Side-chain substitutions in a nanobody against a Vibrio nuclear transport factor 2 family protein

A protein surface that mixes nonpolar and charged groups poses a chemical problem: a binder must cover the former without stripping the latter of water and leaving them unpaired. Here the surface belongs to a nuclear transport factor 2 family protein from Vibrio, and the binder is a nanobody. All structures are predictions, and every outcome is computed from them rather than measured.

Target sequence: MEISKSTVVARAISDATPSSTESFDVEVIKSIDASWERALNEGARSVVENLLHHDFVWVHNQAEMIQHSKSDFLEFFDTAFLSSVQRSASTRTGTRNQRHVKVLTHSETAVVYGFTDVKRAGGNVTELDTRPLLVFHFMRTYVKSPNGYLLLANHTMLLSESK

Starting nanobody: EVQLVESGGGLVQPGGSLRLSCAASGYTVSNAYNGWYRQAPGKGREFVAAISAFGRTDYADSVKGRFTISRDNSKNTVYLQMNSLRAEDTAVYYCAADPLDLGPVAYWGQGTQVTVSS

The predicted pose of the binder on its target:
């Protein structure tokens, strides 16, 4: 979808500073990707739902699972985060912190990659500090839409665990 | 569709043993987080044991040295060997899985009753 004619034409002058436009897209994408990690950590369903492209795919190296659509993932999300049994055993996932996040942009596509450190919450708060730290690689593909970027694909690989 | 089906519960005398089984379908147990939780009447669900994707095991203090979690990848099954059972081990035991990188336990079985009494 093309933006309005006046916006497109507005700035051959903006082309005189092309790195600022690319810098803006990079910072926007980093912010969006951080919000994805926070939404997973907090169980924020509406944030997840609004971010996902209809054709979203998540390929997991562990468990040999692939979620083939936005609706497949949201069904899983509702099971994992919102059930009353889950709230009884644990109401939080623990922590999810990113490291070494990089962004590549090309045309209408942005790829975000890096590491996520995950510490799982147990059902007992005192056991949280004894849970191993899980280290994941990730690569996420965003596509540009009229109102921002949508998450199209997520690939995650469990690399290690440590204390 | 992910399913977890527990079996192997029953009535046992103090000091006895039971082995619980959790047959999993819809995902591969060999590189996923799997665990066991239990719930006694009128109490919250508590952690018992887990085995990580890398095979690391973790246990609640109350069961260390008596309970062993394991898995058989060819049968896609997780086990809980319970030895030296005590009255306070009486509970419904639930198989649990977090096969994805989200952190919460995503799937639960329906539970199997373990009763330790003379």

Numbering is sequential along each chain and follows no antibody scheme. Substituted residues belong to the binder, and their contact partners to the target. The starting nanobody is the first lead.

Design 1 makes Val105Leu in CDR3, where valine grazes Ala80 and Gln86. It ranks better and becomes the current lead. Leucine only brushes Ser83, while binder Trp108 gains contact with Arg87, so the substituted residue's own contacts do not explain the improvement.

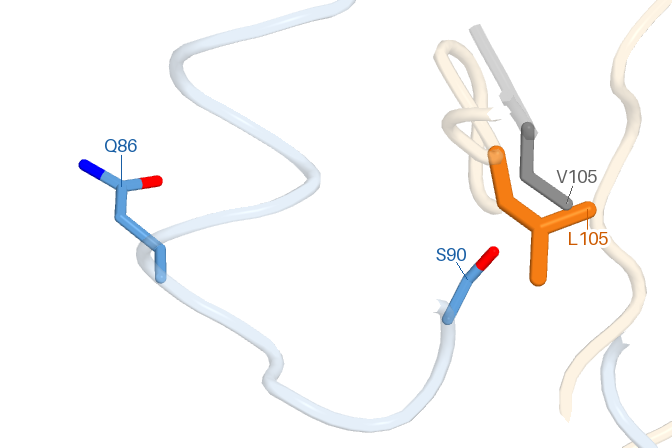
Val105Leu near target Gln86 and Ser90, with the old side chain gray, the new one orange and target residues blue. Here and below, any dashes link polar atoms that lie close in one sampled model; a bond that most other predictions lack is treated as absent in the text.

Design 2 combines Ala53Ser in CDR2 with Asp101Asn, Pro104Val and the reversion Leu105Val in CDR3. Ala53 and Leu105 make marginal contacts, Asp101 engages Gln62, Arg131 and Leu134, and Pro104 covers Ala80, Phe81 and Ser84. The combination ranks higher and is carried forward. In a shifted pose, Asn101 meets Leu158 and Val104 covers Ala80 and Phe81. CDR1 gives up contacts around target Ala63, but binder Tyr33 lies against Arg120 and binder Asp98 forms a salt bridge with it. Engaging this arginine may help, though no single substitution can be credited.

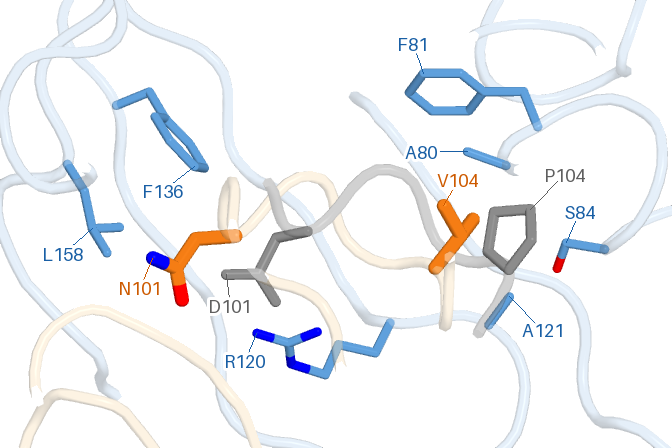
Pro104Val and Asp101Asn with target Ala80, Phe81, Arg120 and Leu158.

Design 3 makes Arg56Trp in CDR2, where arginine rests against Pro132 and Glu161. The ranking is essentially unchanged, and the current lead stays. Tryptophan touches the same pair, suggesting that a positive charge is dispensable here.

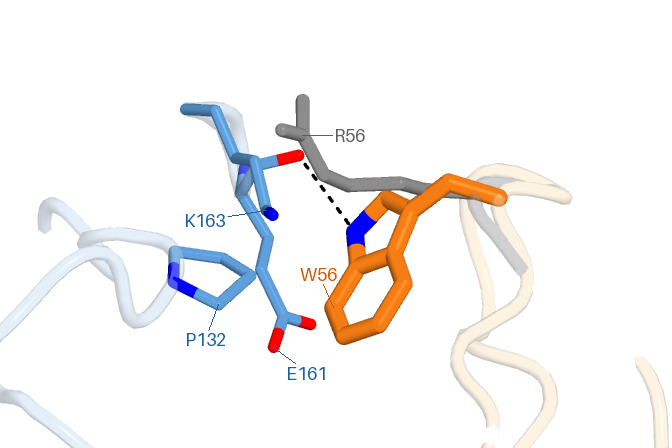
Arg56Trp with target Pro132, Glu161 and Lys163.

Design 4 makes Asp98Tyr, replacing the CDR3 salt-bridge partner of Arg120. It ranks far worse, and no reliable binding pose emerges. Lost charge pairing is a likely cause, although the ring's bulk could also matter.

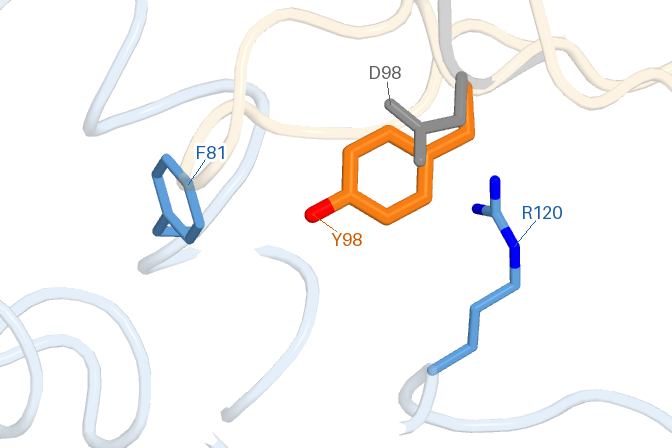
Asp98Tyr laid onto the earlier pose, with target Phe81 and Arg120.

Design 5 joins Tyr33Asn in CDR1 to Leu100Tyr, Val104Pro and Val105Leu in CDR3. Tyr33 touches Arg120, Leu100 nestles among His60, Met65 and Phe76, and both valines lie by Ala80. This set ranks far lower. Asn33, Tyr100 and Pro104 retain the old partners, but binder contacts with Gly123 and Asn124 disappear. Pro104 and Leu105 both occur in an earlier lead, so suspicion leans toward the smaller residue at 33 or the larger one at 100.

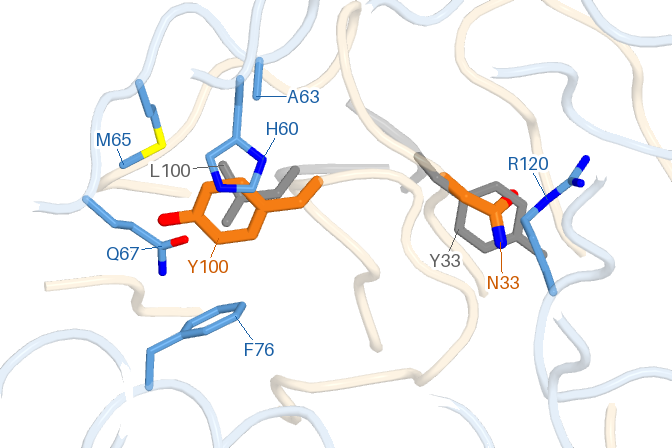
Leu100Tyr and Tyr33Asn with target His60, Met65, Phe76 and Arg120.

Design 6 spans all three CDRs with Tyr27Trp, Phe54Tyr, Asp58Gln and Leu102Ala. Tyr27 grazes Met65, Phe54 lies along the strand from Leu158 to Glu161, and Asp58 hydrogen-bonds to Asn124. Leu102 sits among target Trp58, His60, Phe76 and Phe81. The design ranks far worse. The pose moves, and Ala102 keeps its backbone bond to Arg96 but reaches only Trp58 among those rings. Underfilling this aromatic pocket plausibly contributes.

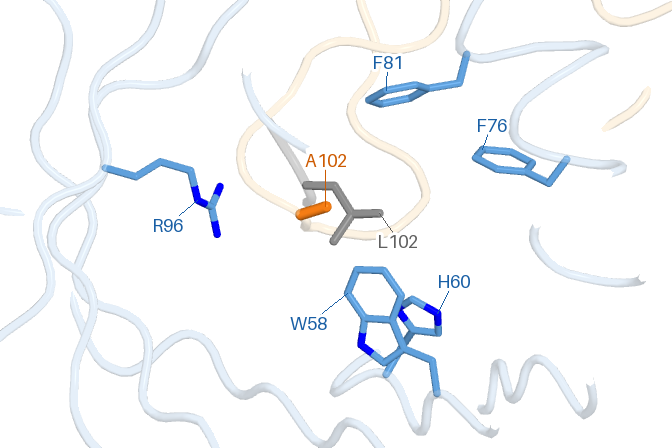
Leu102Ala with target Trp58, His60, Phe76, Phe81 and Arg96.

Design 7 carries Phe54Tyr, Asp58Ser, Val104Trp and Val105Trp, altering the contacts with the Leu158 strand, Asn124 and the Ala80 helix. It ranks far below the current lead. Tyr54 stays on the strand, Ser58 meets Pro132, Trp104 reaches Leu40 and Phe77, and Trp105 touches Arg120. However, the binder framework loses contact with Gly123 and Asn124, perhaps because the large rings alter how the nanobody sits.

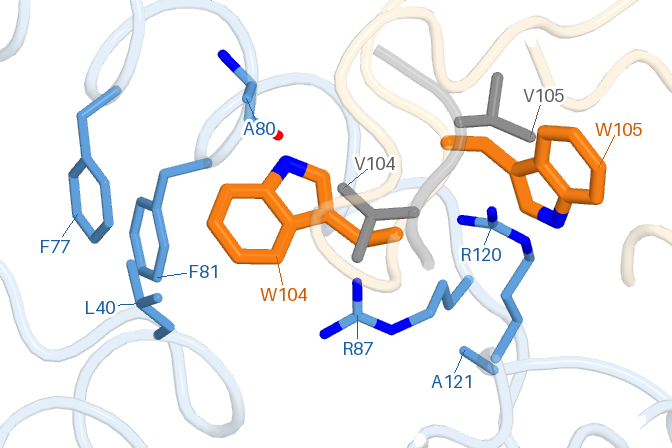
Val104Trp and Val105Trp with target Leu40, Phe77, Ala80 and Arg120.

Design 8 introduces Asn31Asp, Tyr33Lys, Tyr59Ala and Tyr107Phe, whose original residues contact Gln62, Arg120, Asn124 and Phe76, respectively. It ranks far lower and cannot be placed dependably on the target. Lysine beside target Arg120 could be repulsive, but its effect is not isolated.

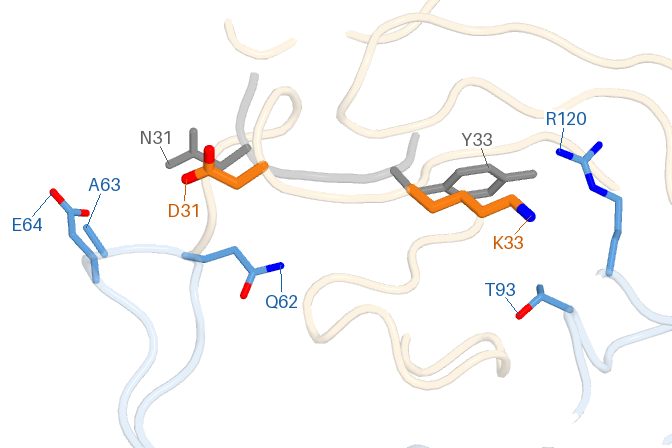
Asn31Asp and Tyr33Lys with target Gln62, Glu64 and Arg120.

Design 9 alters CDR3 through Pro99Arg, Asn101Phe, Leu102Asn and Ala106Thr. Pro99 skims Ala63, Asn101 touches Leu158, Leu102 fills the aromatic pocket and Ala106 meets Ala80. The result ranks far worse, with an uncertain pose. One probable cost is that a polar amide at 102 is a poor match for aromatic walls.

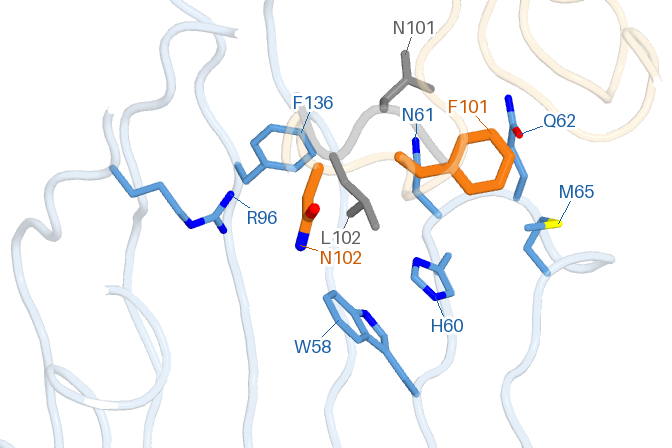
Leu102Asn and Asn101Phe with target Trp58, His60, Arg96 and Phe136.

Design 10 makes Val105Gln, where valine lightly touches Ala80 and Arg87. It ranks worse. Gln105 gains a backbone hydrogen bond to Arg87, while binder Tyr37 loses its bond to Gly123. Together with design 1, this suggests that an aliphatic side chain suits this peripheral position better than an amide.

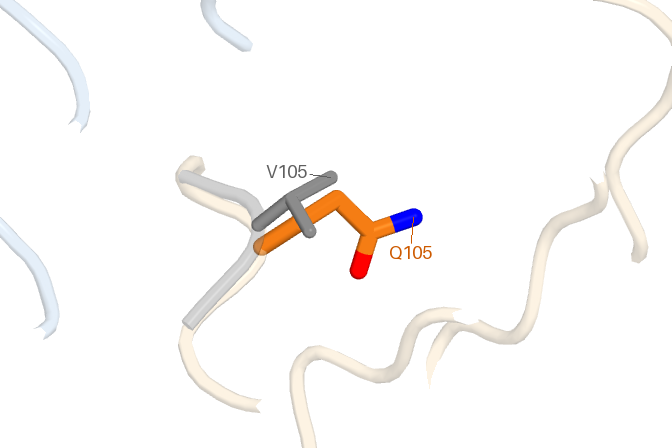
Val105Gln, with no target residue close enough to be drawn.

Design 11 pairs Pro99Lys with Gly103Asn in CDR3. Proline scarcely reaches Ala63, and glycine bonds backbone to backbone with Ala121. The pair ranks far lower. Lys99 meets Met65 and Asn103 bonds to the backbones of Lys119 and Ala121, yet contacts with Gly123 and Asn124 are lost. Proline restricts a backbone and glycine permits unusual turns, so replacing them may disturb the shape of CDR3.

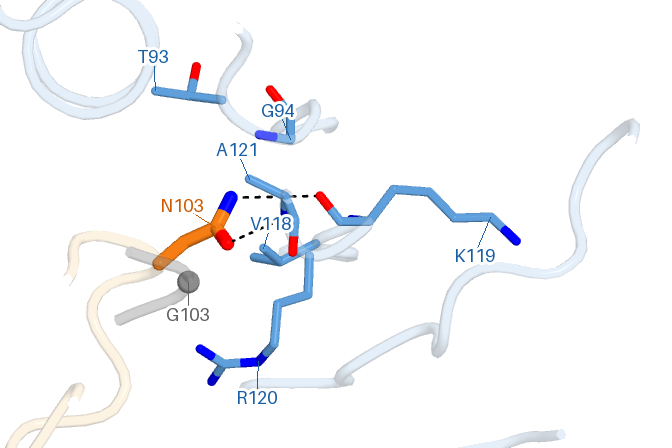
Gly103Asn with target Val118, Lys119, Arg120 and Ala121.

Design 12 pairs Tyr33Glu with Asp58Trp, replacing the ring against Arg120 and the hydrogen-bond partner of Asn124. It ranks better and becomes the current lead. Glu33 forms a salt bridge with Arg120, despite lying near the like-charged Glu161, and binder Trp58 spreads over Arg120, Arg131 and Pro132. The backbone of binder Arg45 also gains bonds to Ser88 and Ser90. A carboxylate and a broad ring both suit arginine, which may explain the joint gain.

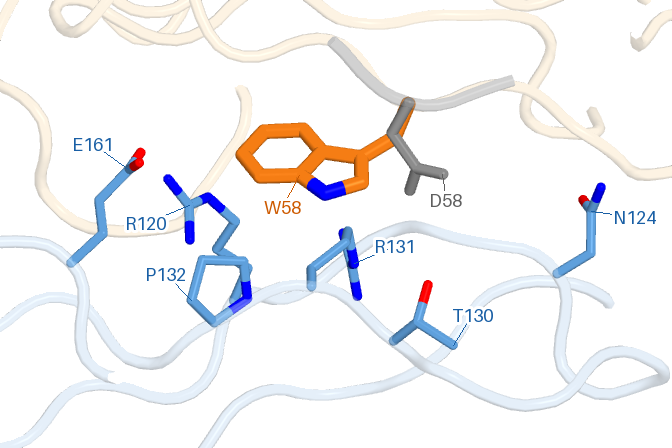
Asp58Trp with target Arg120, Asn124, Arg131 and Pro132.

Design 13 makes Asn31Tyr, Glu33Ile, Ser52Met and Leu102Ile. Asn31 touches Ala63, Glu33 pairs with Arg120, Ser52 hydrogen-bonds to Glu161 and Leu102 occupies the pocket. It ranks far worse, yielding no trustworthy pose. The removal of polar partners could be responsible, as could isoleucine's different branching.

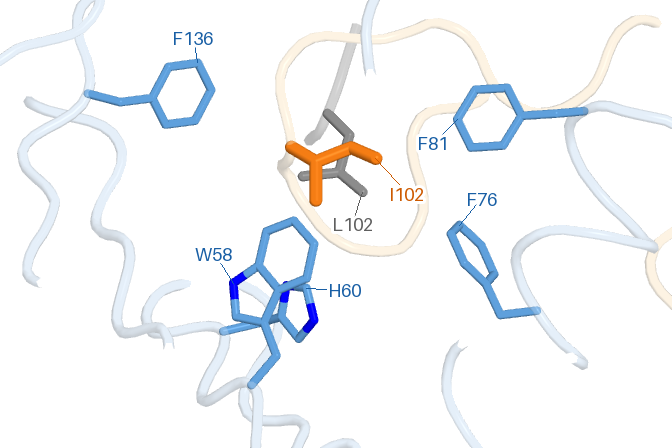
Leu102Ile with target Trp58, His60, Phe76 and Phe81.

Design 14 combines Glu33Tyr, Trp58Asn, Leu100Asn and Asn101Gly. The first two positions engage Arg120, Leu100 contacts His60, Met65, Gln67 and Phe76, and Asn101 meets Leu158. This variant ranks far lower. The pose shifts, Tyr33 stays on Arg120, Asn58 only grazes Pro132, and Asn100 bonds to His60 but no longer rests against Met65 or Gln67. Since Tyr33 occurs in earlier leads, reduced packing by the other three residues seems the likelier cause.

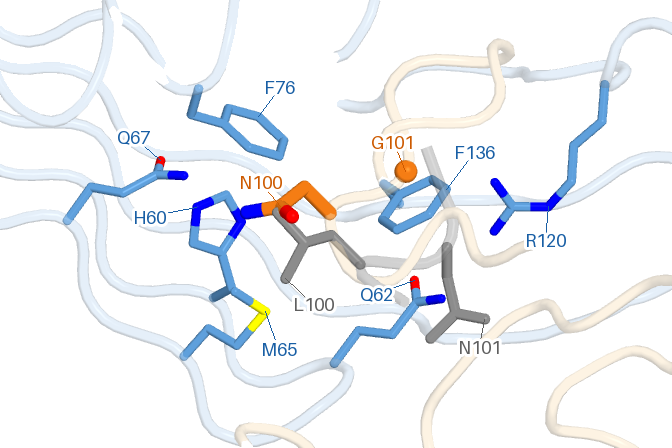
Leu100Asn and Asn101Gly with target His60, Met65, Phe76 and Phe136.

Design 15 makes Gly26Ser, Asn31Gln, Ser53Val and Leu100Asn. Gly26 brushes Met65, Asn31 touches Ala63, Ser53 skims Gln62 and Leu158, and Leu100 covers the patch around Met65 and Phe76. It ranks lower than the current lead. The CDR1 contacts fade, Val53 meets Gln62, and Asn100 bonds to His60 and the Met65 backbone. These bonds may not repay the loss of leucine's nonpolar surface.

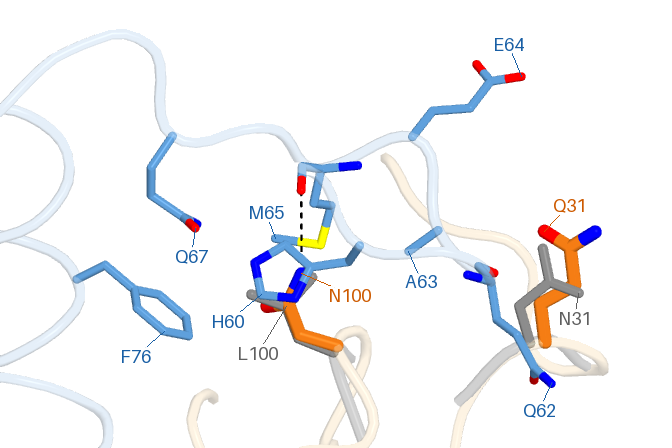
Leu100Asn and Asn31Gln with target His60, Ala63, Met65 and Phe76.

The best overall is design 12, which ranks far better than the start and has a confidently predicted interface. It carries Tyr33Glu, Ala53Ser, Asp58Trp, Asp101Asn and Pro104Val.

Final sequence: EVQLVESGGGLVQPGGSLRLSCAASGYTVSNAENGWYRQAPGKGREFVAAISSFGRTWYADSVKGRFTISRDNSKNTVYLQMNSLRAEDTAVYYCAADPLNLGVVAYWGQGTQVTVSS

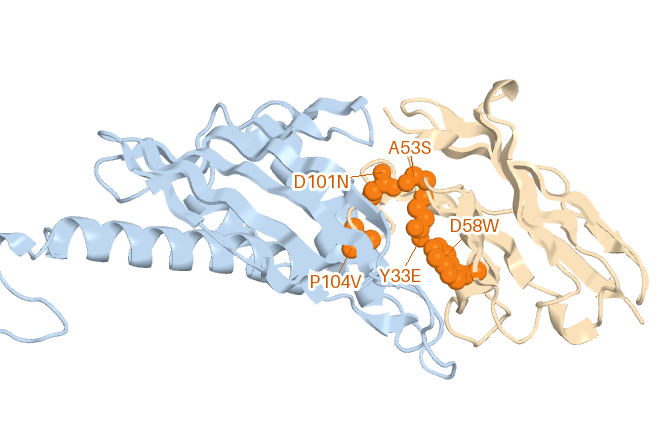
The final complex, with the target pale blue, the binder pale orange and side chains that differ from the start as orange spheres.

The predictions favor a binder whose CDR3 presents medium-sized aliphatic side chains: Leu102 in the aromatic pocket, Leu100 against Met65 and Phe76, and Val104 over Ala80 and Phe81. They also favor an acidic partner for target Arg120, supplied earlier by binder Asp98 and finally by Glu33, with a tryptophan at binder position 58 alongside. Binder Phe54 and Ser52 offer a ring and a hydroxyl to the strand bearing Glu161, while framework Tyr37 and Phe47 hold the target loop from Gly122 to Asn124. Binder position 56 accepts either arginine or tryptophan.

Single substitutions argue against tyrosine at binder position 98 and glutamine at 105. Less certainly, because the substitutions come in groups, the predictions disfavor small or polar residues at 100 and 102, tryptophans at 104 and 105, a positive charge at 33, and replacement of Pro99 and Gly103.